# Tuning a minibinder against a DUF4258 protein

The target was a DUF4258 domain-containing protein from Gammaproteobacteria, possibly a single domain of it, and the binder was a helical protein of 68 residues. All structures and outcomes here were computed rather than measured, and real binding may differ.

Target sequence: MAKTAQSIAAELNEIMRKNGNECMTLKWAQFYKVCERERIADVIMENIAKHMKKNDLHIIYGNNVIVVRDFCWNPVMI

Starting design: MEEVIRRLHRKASKEVGIQVDYEPFERRLYAIIRVLRNDGGYSEDEIVEILNIIINLPIDSYKEKMAQ

Backbone model:
């Protein structure tokens, strides 16, 4: 019945893709709504981050929730 | 903020073992800074802390891929 970490990560990925964003912030209220939970255990937050990495996304839990796309490392061209 | 970006650029280049091109690195960091400031409401000091975290995650991911 509870939304899985995989499903949560997929939804966040879709939001990033639709907006074409390199970085976004979500208020915690918005994040809880996406998770469809009133409380989110640390293990769930870790699992969300693991599934996010499969889509080349990083999630950071601070004053709000930060999602950033992985870096493509650009070497100096000589 | 320029000094912070230059420091992070040196760190990232060292950690990934590539001479990372500065201009696209700087451009991306400023885009992220704008989001954190304008949408996230973070102070300048908080943004510096977050940028350190934001850089380390892709570096660690890159290192994991290279170790395999």
């Amino acid at each position: 019945m509870a939304k899985t970490a995989q499903s949560i990560a997929a939804e966040l990925n879709e939001i990033m893709r639709k907006n074409g964003n390199e970085c976004m912030t979500l208020k915690w209220a918005q994040f809880y709504k996406v998770c469809e939970r009133e409380r989110i255990a640390d293990v769930i937050m870790e699992n969300i981050a693991k599934h996010m990495k499969k889509n080349d996304l990083h999630i950071i839990y601070g004053n709000n929730v930060i999602v950033v796309r992985d870096f493509c490392w650009n070497p100096v061209m000589i | 903020m320029e000094e912070v970006i230059r420091r992070l650029h040196r760190k990232a280049s060292k950690e990934v073992g590539i001479q990372v091109d500065y201009e696209p690195f700087e451009r991306r960091l400023y885009a992220i800074i704008r989001v954190l400031r304008n949408d996230g409401g973070y102070s300048e000091d908080e943004i510096v802390e977050i940028l350190n975290i934001i850089i380390n995650l892709p570096i660690d991911s890159y290192k994991e891929k290279m170790a395999q």

The starting design surrounded two aromatic residues in a target loop. Binder A12, V16, V20, I59 and Y62 gathered around target W73, binder L29, I32, I54 and I55 lay against target F71, and binder F25 and P58 touched both. The binder's second and third helices also covered hydrophobic residues on the target's strands, including C23, M24, I60, I66 and V68. Salt bridges joined binder R28, E64 and K65 to target E22, K53 and D70, respectively.

## 1. L36->I

The L36->I variant's predicted binding paralleled that of the starting design. In the binder's second helix, leucine had rested on target I66, which isoleucine only grazed. Binder G40 lost its hydrogen bond to target N64, while binder D39 and G41 gained bonds to target T25 and N63. These shifts may have balanced out, and leucine stayed.

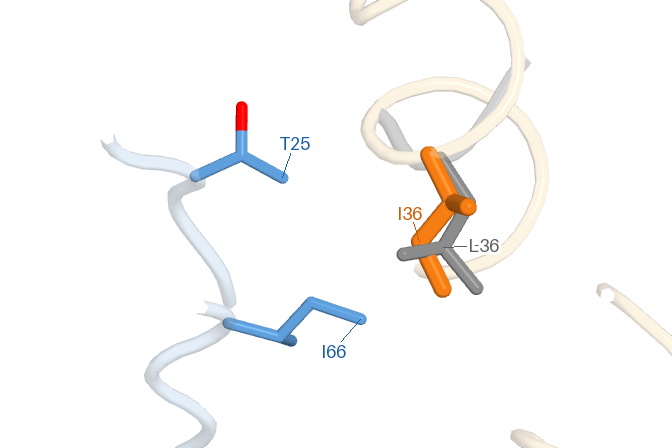
L36->I with target T25 and I66, showing the old side chain in gray, the new one in orange and target residues in blue. Here and below, any dashes link polar atoms that lie close in one sampled model; a bond that most other predictions lack is treated as absent in the text.

## 2. D21->T

By prediction, D21->T was probably a neutral change. This binder loop residue had touched target N74 and V76, with a backbone hydrogen bond to N74. Threonine hardly reached either, and the backbone bond from binder Q19 to target V76 went too, although binder P58 gained one to target W73. The change was not kept.

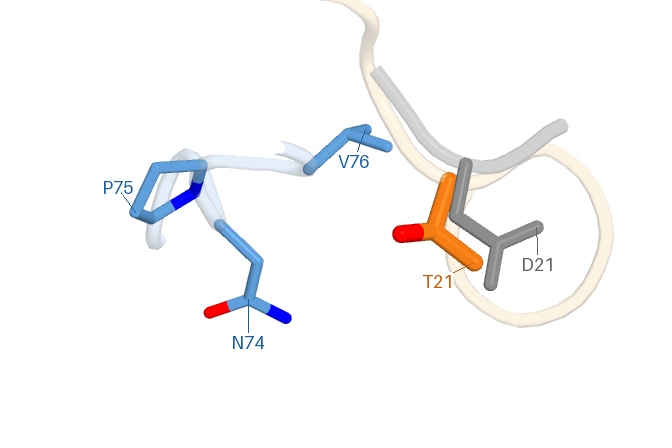
D21->T with target N74, P75 and V76.

## 3. L29->D

Introduced into the starting design, L29->D produced a large loss in predicted binding. Leucine in the second helix had pressed against target F71, but with aspartate the binder could not be placed reliably. A likely reason is the cost of stripping water from a charged group to fit it into a hydrophobic site. Leucine stayed.

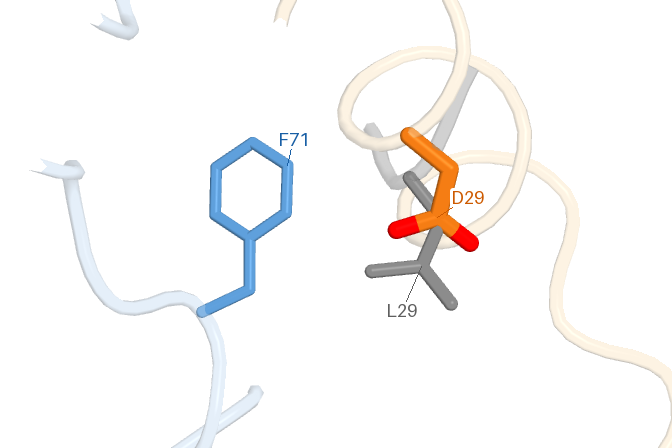
L29->D with target F71.

## 4. I32->V

The I32->V variant matched the starting design in modelled binding. Valine, one carbon smaller, kept this second-helix position against target C23 but no longer reached target F71, which also lost touch with binder I54. The site seemed to tolerate a smaller hydrophobic residue, but with nothing gained, isoleucine remained.

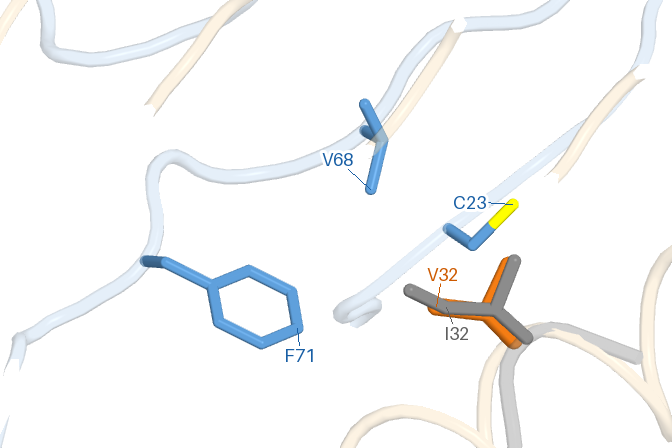
I32->V with target C23, V68 and F71.

## 5. L29->K

L29->K probably made a worse binder, according to the prediction, and was dropped. Lysine had no consistent contact with the target where leucine had met F71, and binder F25, I32 and L57 came away from target W73, F71 and I60, respectively. Charge of either sign thus appeared unwelcome here. Lysine's long hydrocarbon stem may explain why it cost less than aspartate.

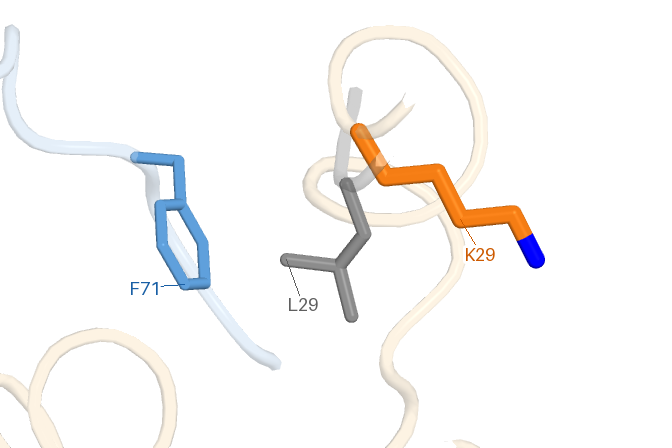
L29->K with target F71.

## 6. E64->K

Placed in the starting design, E64->K produced no net change in computed binding. It replaced a salt bridge between the third helix and target K53 with a pair of neighboring positive charges. That looks unfavorable, but flexible charged groups can be screened by water, so the bridge may have contributed little. Glutamate was retained.

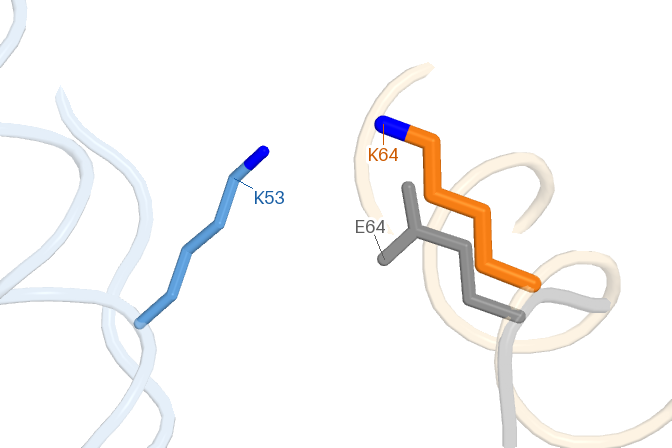
E64->K with target K53.

## 7. D21->E

The D21->E variant's expected binding was level with the starting design's. The longer acid only brushed target N74, giving up aspartate's backbone bond there and its contact with target V76. As with threonine, loosening this part of the binder loop seemed to matter little, and the change was set aside.

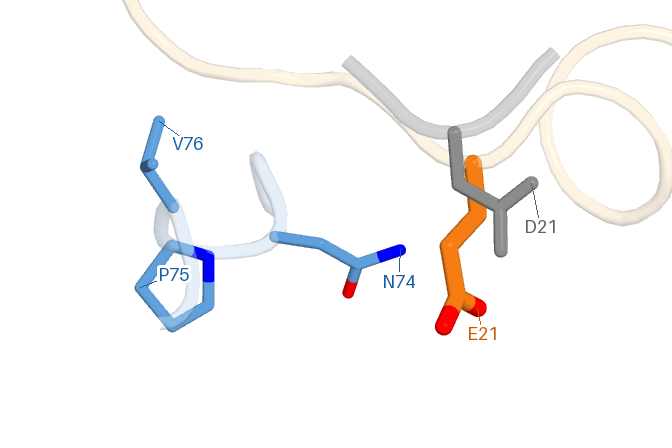
D21->E with target N74, P75 and V76.

## 8. P24->Y

P24->Y was predicted to make a better binder. Proline, early in the second helix, had scarcely met target N74. Tyrosine lay against target C72 and hydrogen-bonded to its backbone, a job suited to a long ring tipped with a hydroxyl.

Binder I18 and P58 also gained contacts with target W73, while binder Q19 and D21 lost their backbone bonds to target V76 and N74. The closer hold around target C72 and W73 plausibly outweighed those losses. This variant became the best design so far.

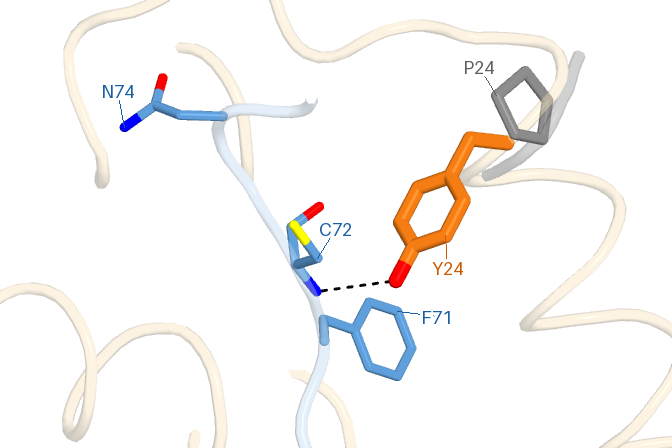
P24->Y with target F71, C72 and N74.

## 9. D21->Y

Added to the best design so far, which now carried Y24, D21->Y left predicted binding about the same. Aspartate no longer had a lasting contact with the target, and tyrosine found none either. An aromatic ring apparently offered nothing without a partner, and it was not kept.

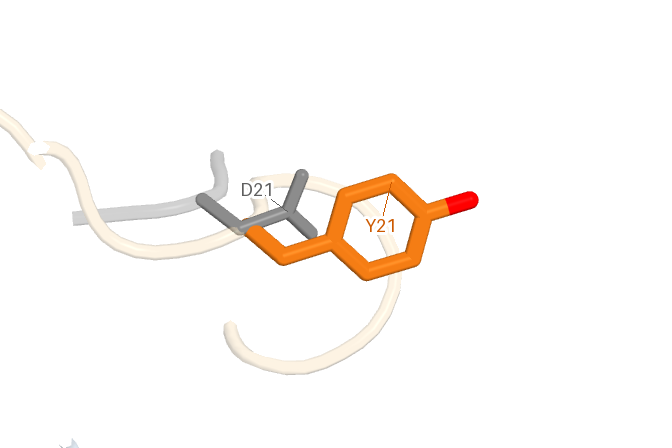
D21->Y, with no target residue close enough to be drawn.

## 10. G40->P

The G40->P variant underperformed the best design so far in modelled binding. Glycine, at the end of the second helix, had made a backbone hydrogen bond to target N64, whereas proline held no stable contact. Proline lacks an amide hydrogen and restricts the backbone, so it may have been unable to take the shape this helix end needed. Glycine stayed.

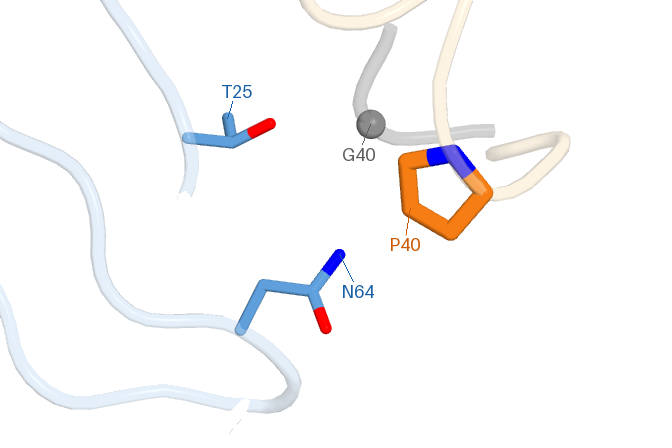
G40->P with target T25 and N64.

## 11. R28->K

R28->K came out of the prediction as probably neutral. Like arginine, lysine reached from the second helix to form a salt bridge with target E22, bond to the backbone of target R69 and D70, and lean on target F71. Binder A31 also picked up a contact with target E22. Either long, positive side chain seemed to serve, and arginine remained.

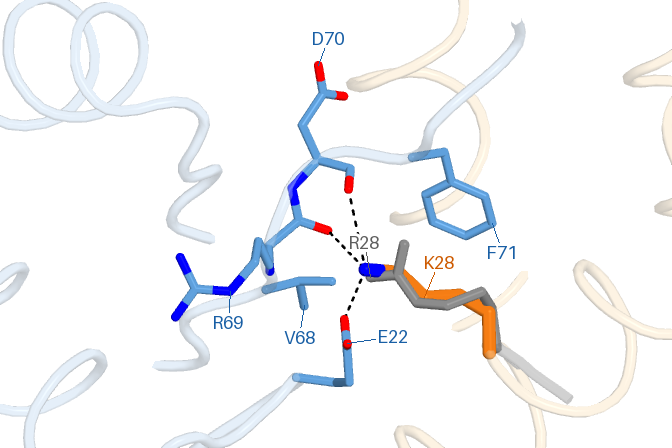
R28->K with target E22, R69, D70 and F71.

## 12. D60->E

Introduced into the best design so far, D60->E made no appreciable difference to expected binding. Neither acid at this third-helix position engaged the target consistently, so extending the same charge by one carbon presumably had little to act on. Aspartate stayed.

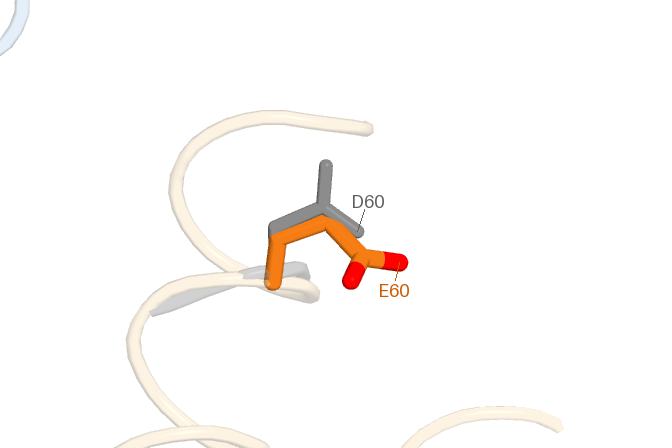
D60->E, with no target residue near enough to be shown.

## 13. V20->T

The V20->T variant's computed binding paralleled that of the best design so far. Threonine has nearly the shape of valine, and it sat against target W73 from the binder loop as valine had. Matching the shape seemed sufficient despite the added hydroxyl, but the change was not carried forward.

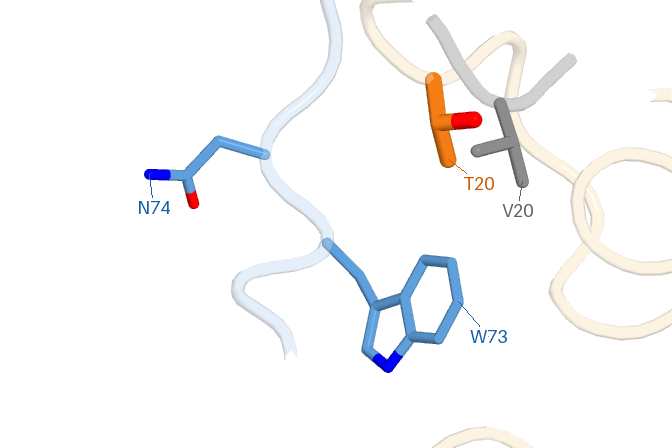
V20->T with target W73 and N74.

## 14. I18->T

I18->T was predicted to make a far worse binder and was dropped. Isoleucine in the binder loop had rested on target W73, while threonine touched target P75 instead. Binder Y24 lost both its packing and its hydrogen bond with target C72, and binder F25 left target F71, although binder I53 gained target I60. The larger hydrophobic residue may have been bracing the loop and the start of the second helix against the target.

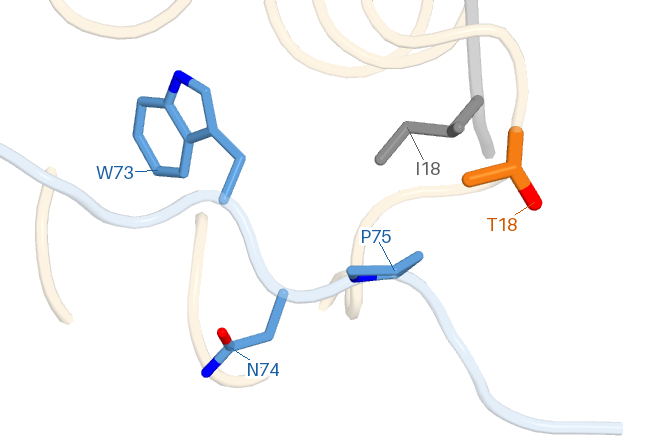
I18->T with target W73, N74 and P75.

## 15. P58->A

Introduced into the best design so far, P58->A produced a large gain in predicted binding. Proline in the third helix had touched target H58, F71 and W73, with a backbone hydrogen bond to W73. Alanine kept only the packing against F71 and W73. Farther away, binder Y42 gained hydrogen bonds to target N63 and N64 and binder I53 met target I60, while binder I18 and I59 lost touch with target W73.

These contacts alone do not explain so large a gain. Proline disrupts helices and alanine favors them, so a more regular helix may have seated the whole binder better. This variant, carrying Y24 and A58, became the best design so far.

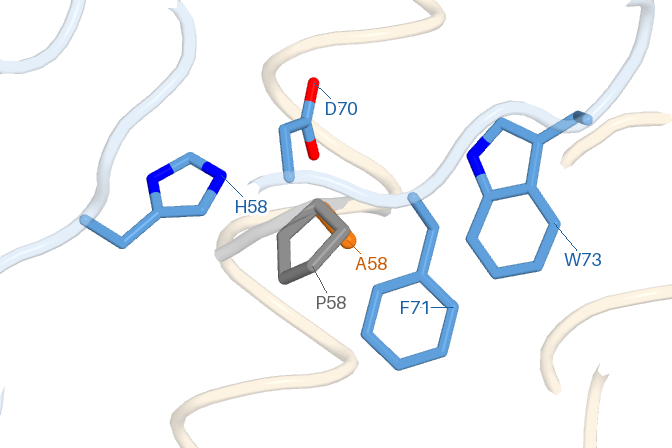
P58->A with target H58, D70, F71 and W73.

## 16. R28->K

With A58 in place, the R28->K variant again matched the best design so far in predicted binding. Lysine preserved the salt bridge to target E22 and the contacts with target R69, D70 and F71. Binder A31 gained target E22, while binder I32 lost target F71 and binder S61 lost its hydrogen bond to target D70. The preserved interactions probably mattered more than these shifts, and arginine stayed.

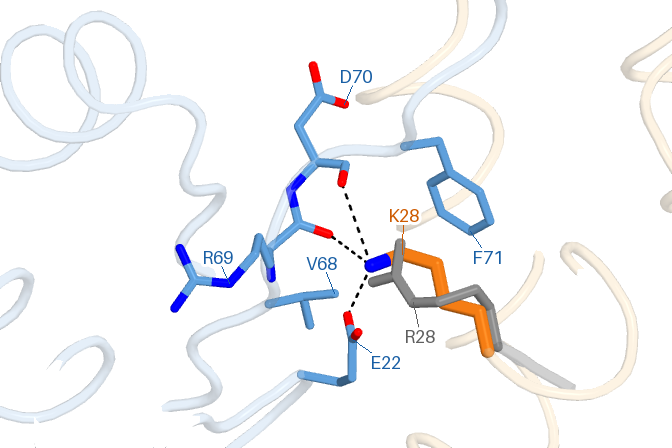
R28->K with target E22, V68, R69, D70 and F71.

## 17. G40->S

As modelled, G40->S was probably a neutral change. Serine hydrogen-bonded to target N64, as glycine had, and also to target T25, while binder V35 slipped off target M24. Unlike proline, a small residue with an ordinary backbone seemed to fit this helix end. It brought no net benefit and was not kept.

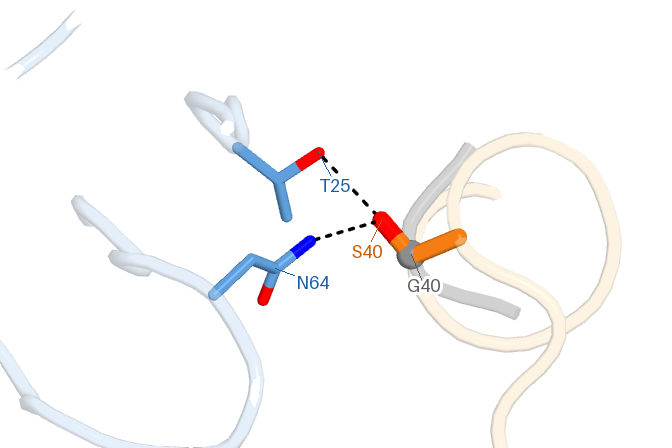
G40->S with target T25 and N64.

## The final design and what the target wants

The best design overall carried P24->Y + P58->A. It was predicted to bind far better than the start, with a confidently modelled interface.

Final design: MEEVIRRLHRKASKEVGIQVDYEYFERRLYAIIRVLRNDGGYSEDEIVEILNIIINLAIDSYKEKMAQ

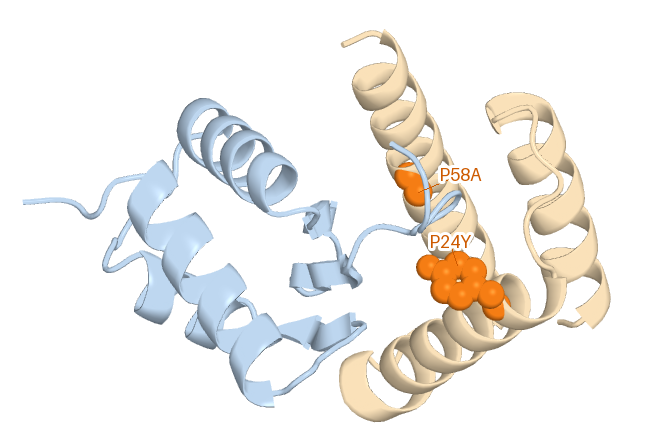
The whole final complex, with the target in pale blue, the binder in pale orange and the side chains from P24->Y + P58->A as orange spheres.

The predictions favored a hydrophobic enclosure for target F71 and W73, built from binder residues including A12, V16, V20, F25, L29, I32, I55, A58 and Y62. Binder V35, L36, I50, I53, I54 and L57 extended that surface across the target's strands. Position 58 did best with small, helix-forming alanine, and position 24 with a tyrosine that reached target C72.

Among polar contacts, the favored design had a long positive side chain at binder position 28, facing target E22, and binder Y42 bonded to target N63 and N64. Glycine or serine suited binder position 40, while positions 21, 60 and 64 were indifferent to the changes tried.

The predictions argued against charge at binder position 29, proline at 40 or 58, and threonine in place of I18. That isoleucine had no regular target contact in the final design, but its possible role in supporting its neighbors makes a bulky hydrophobic side chain the safer choice there.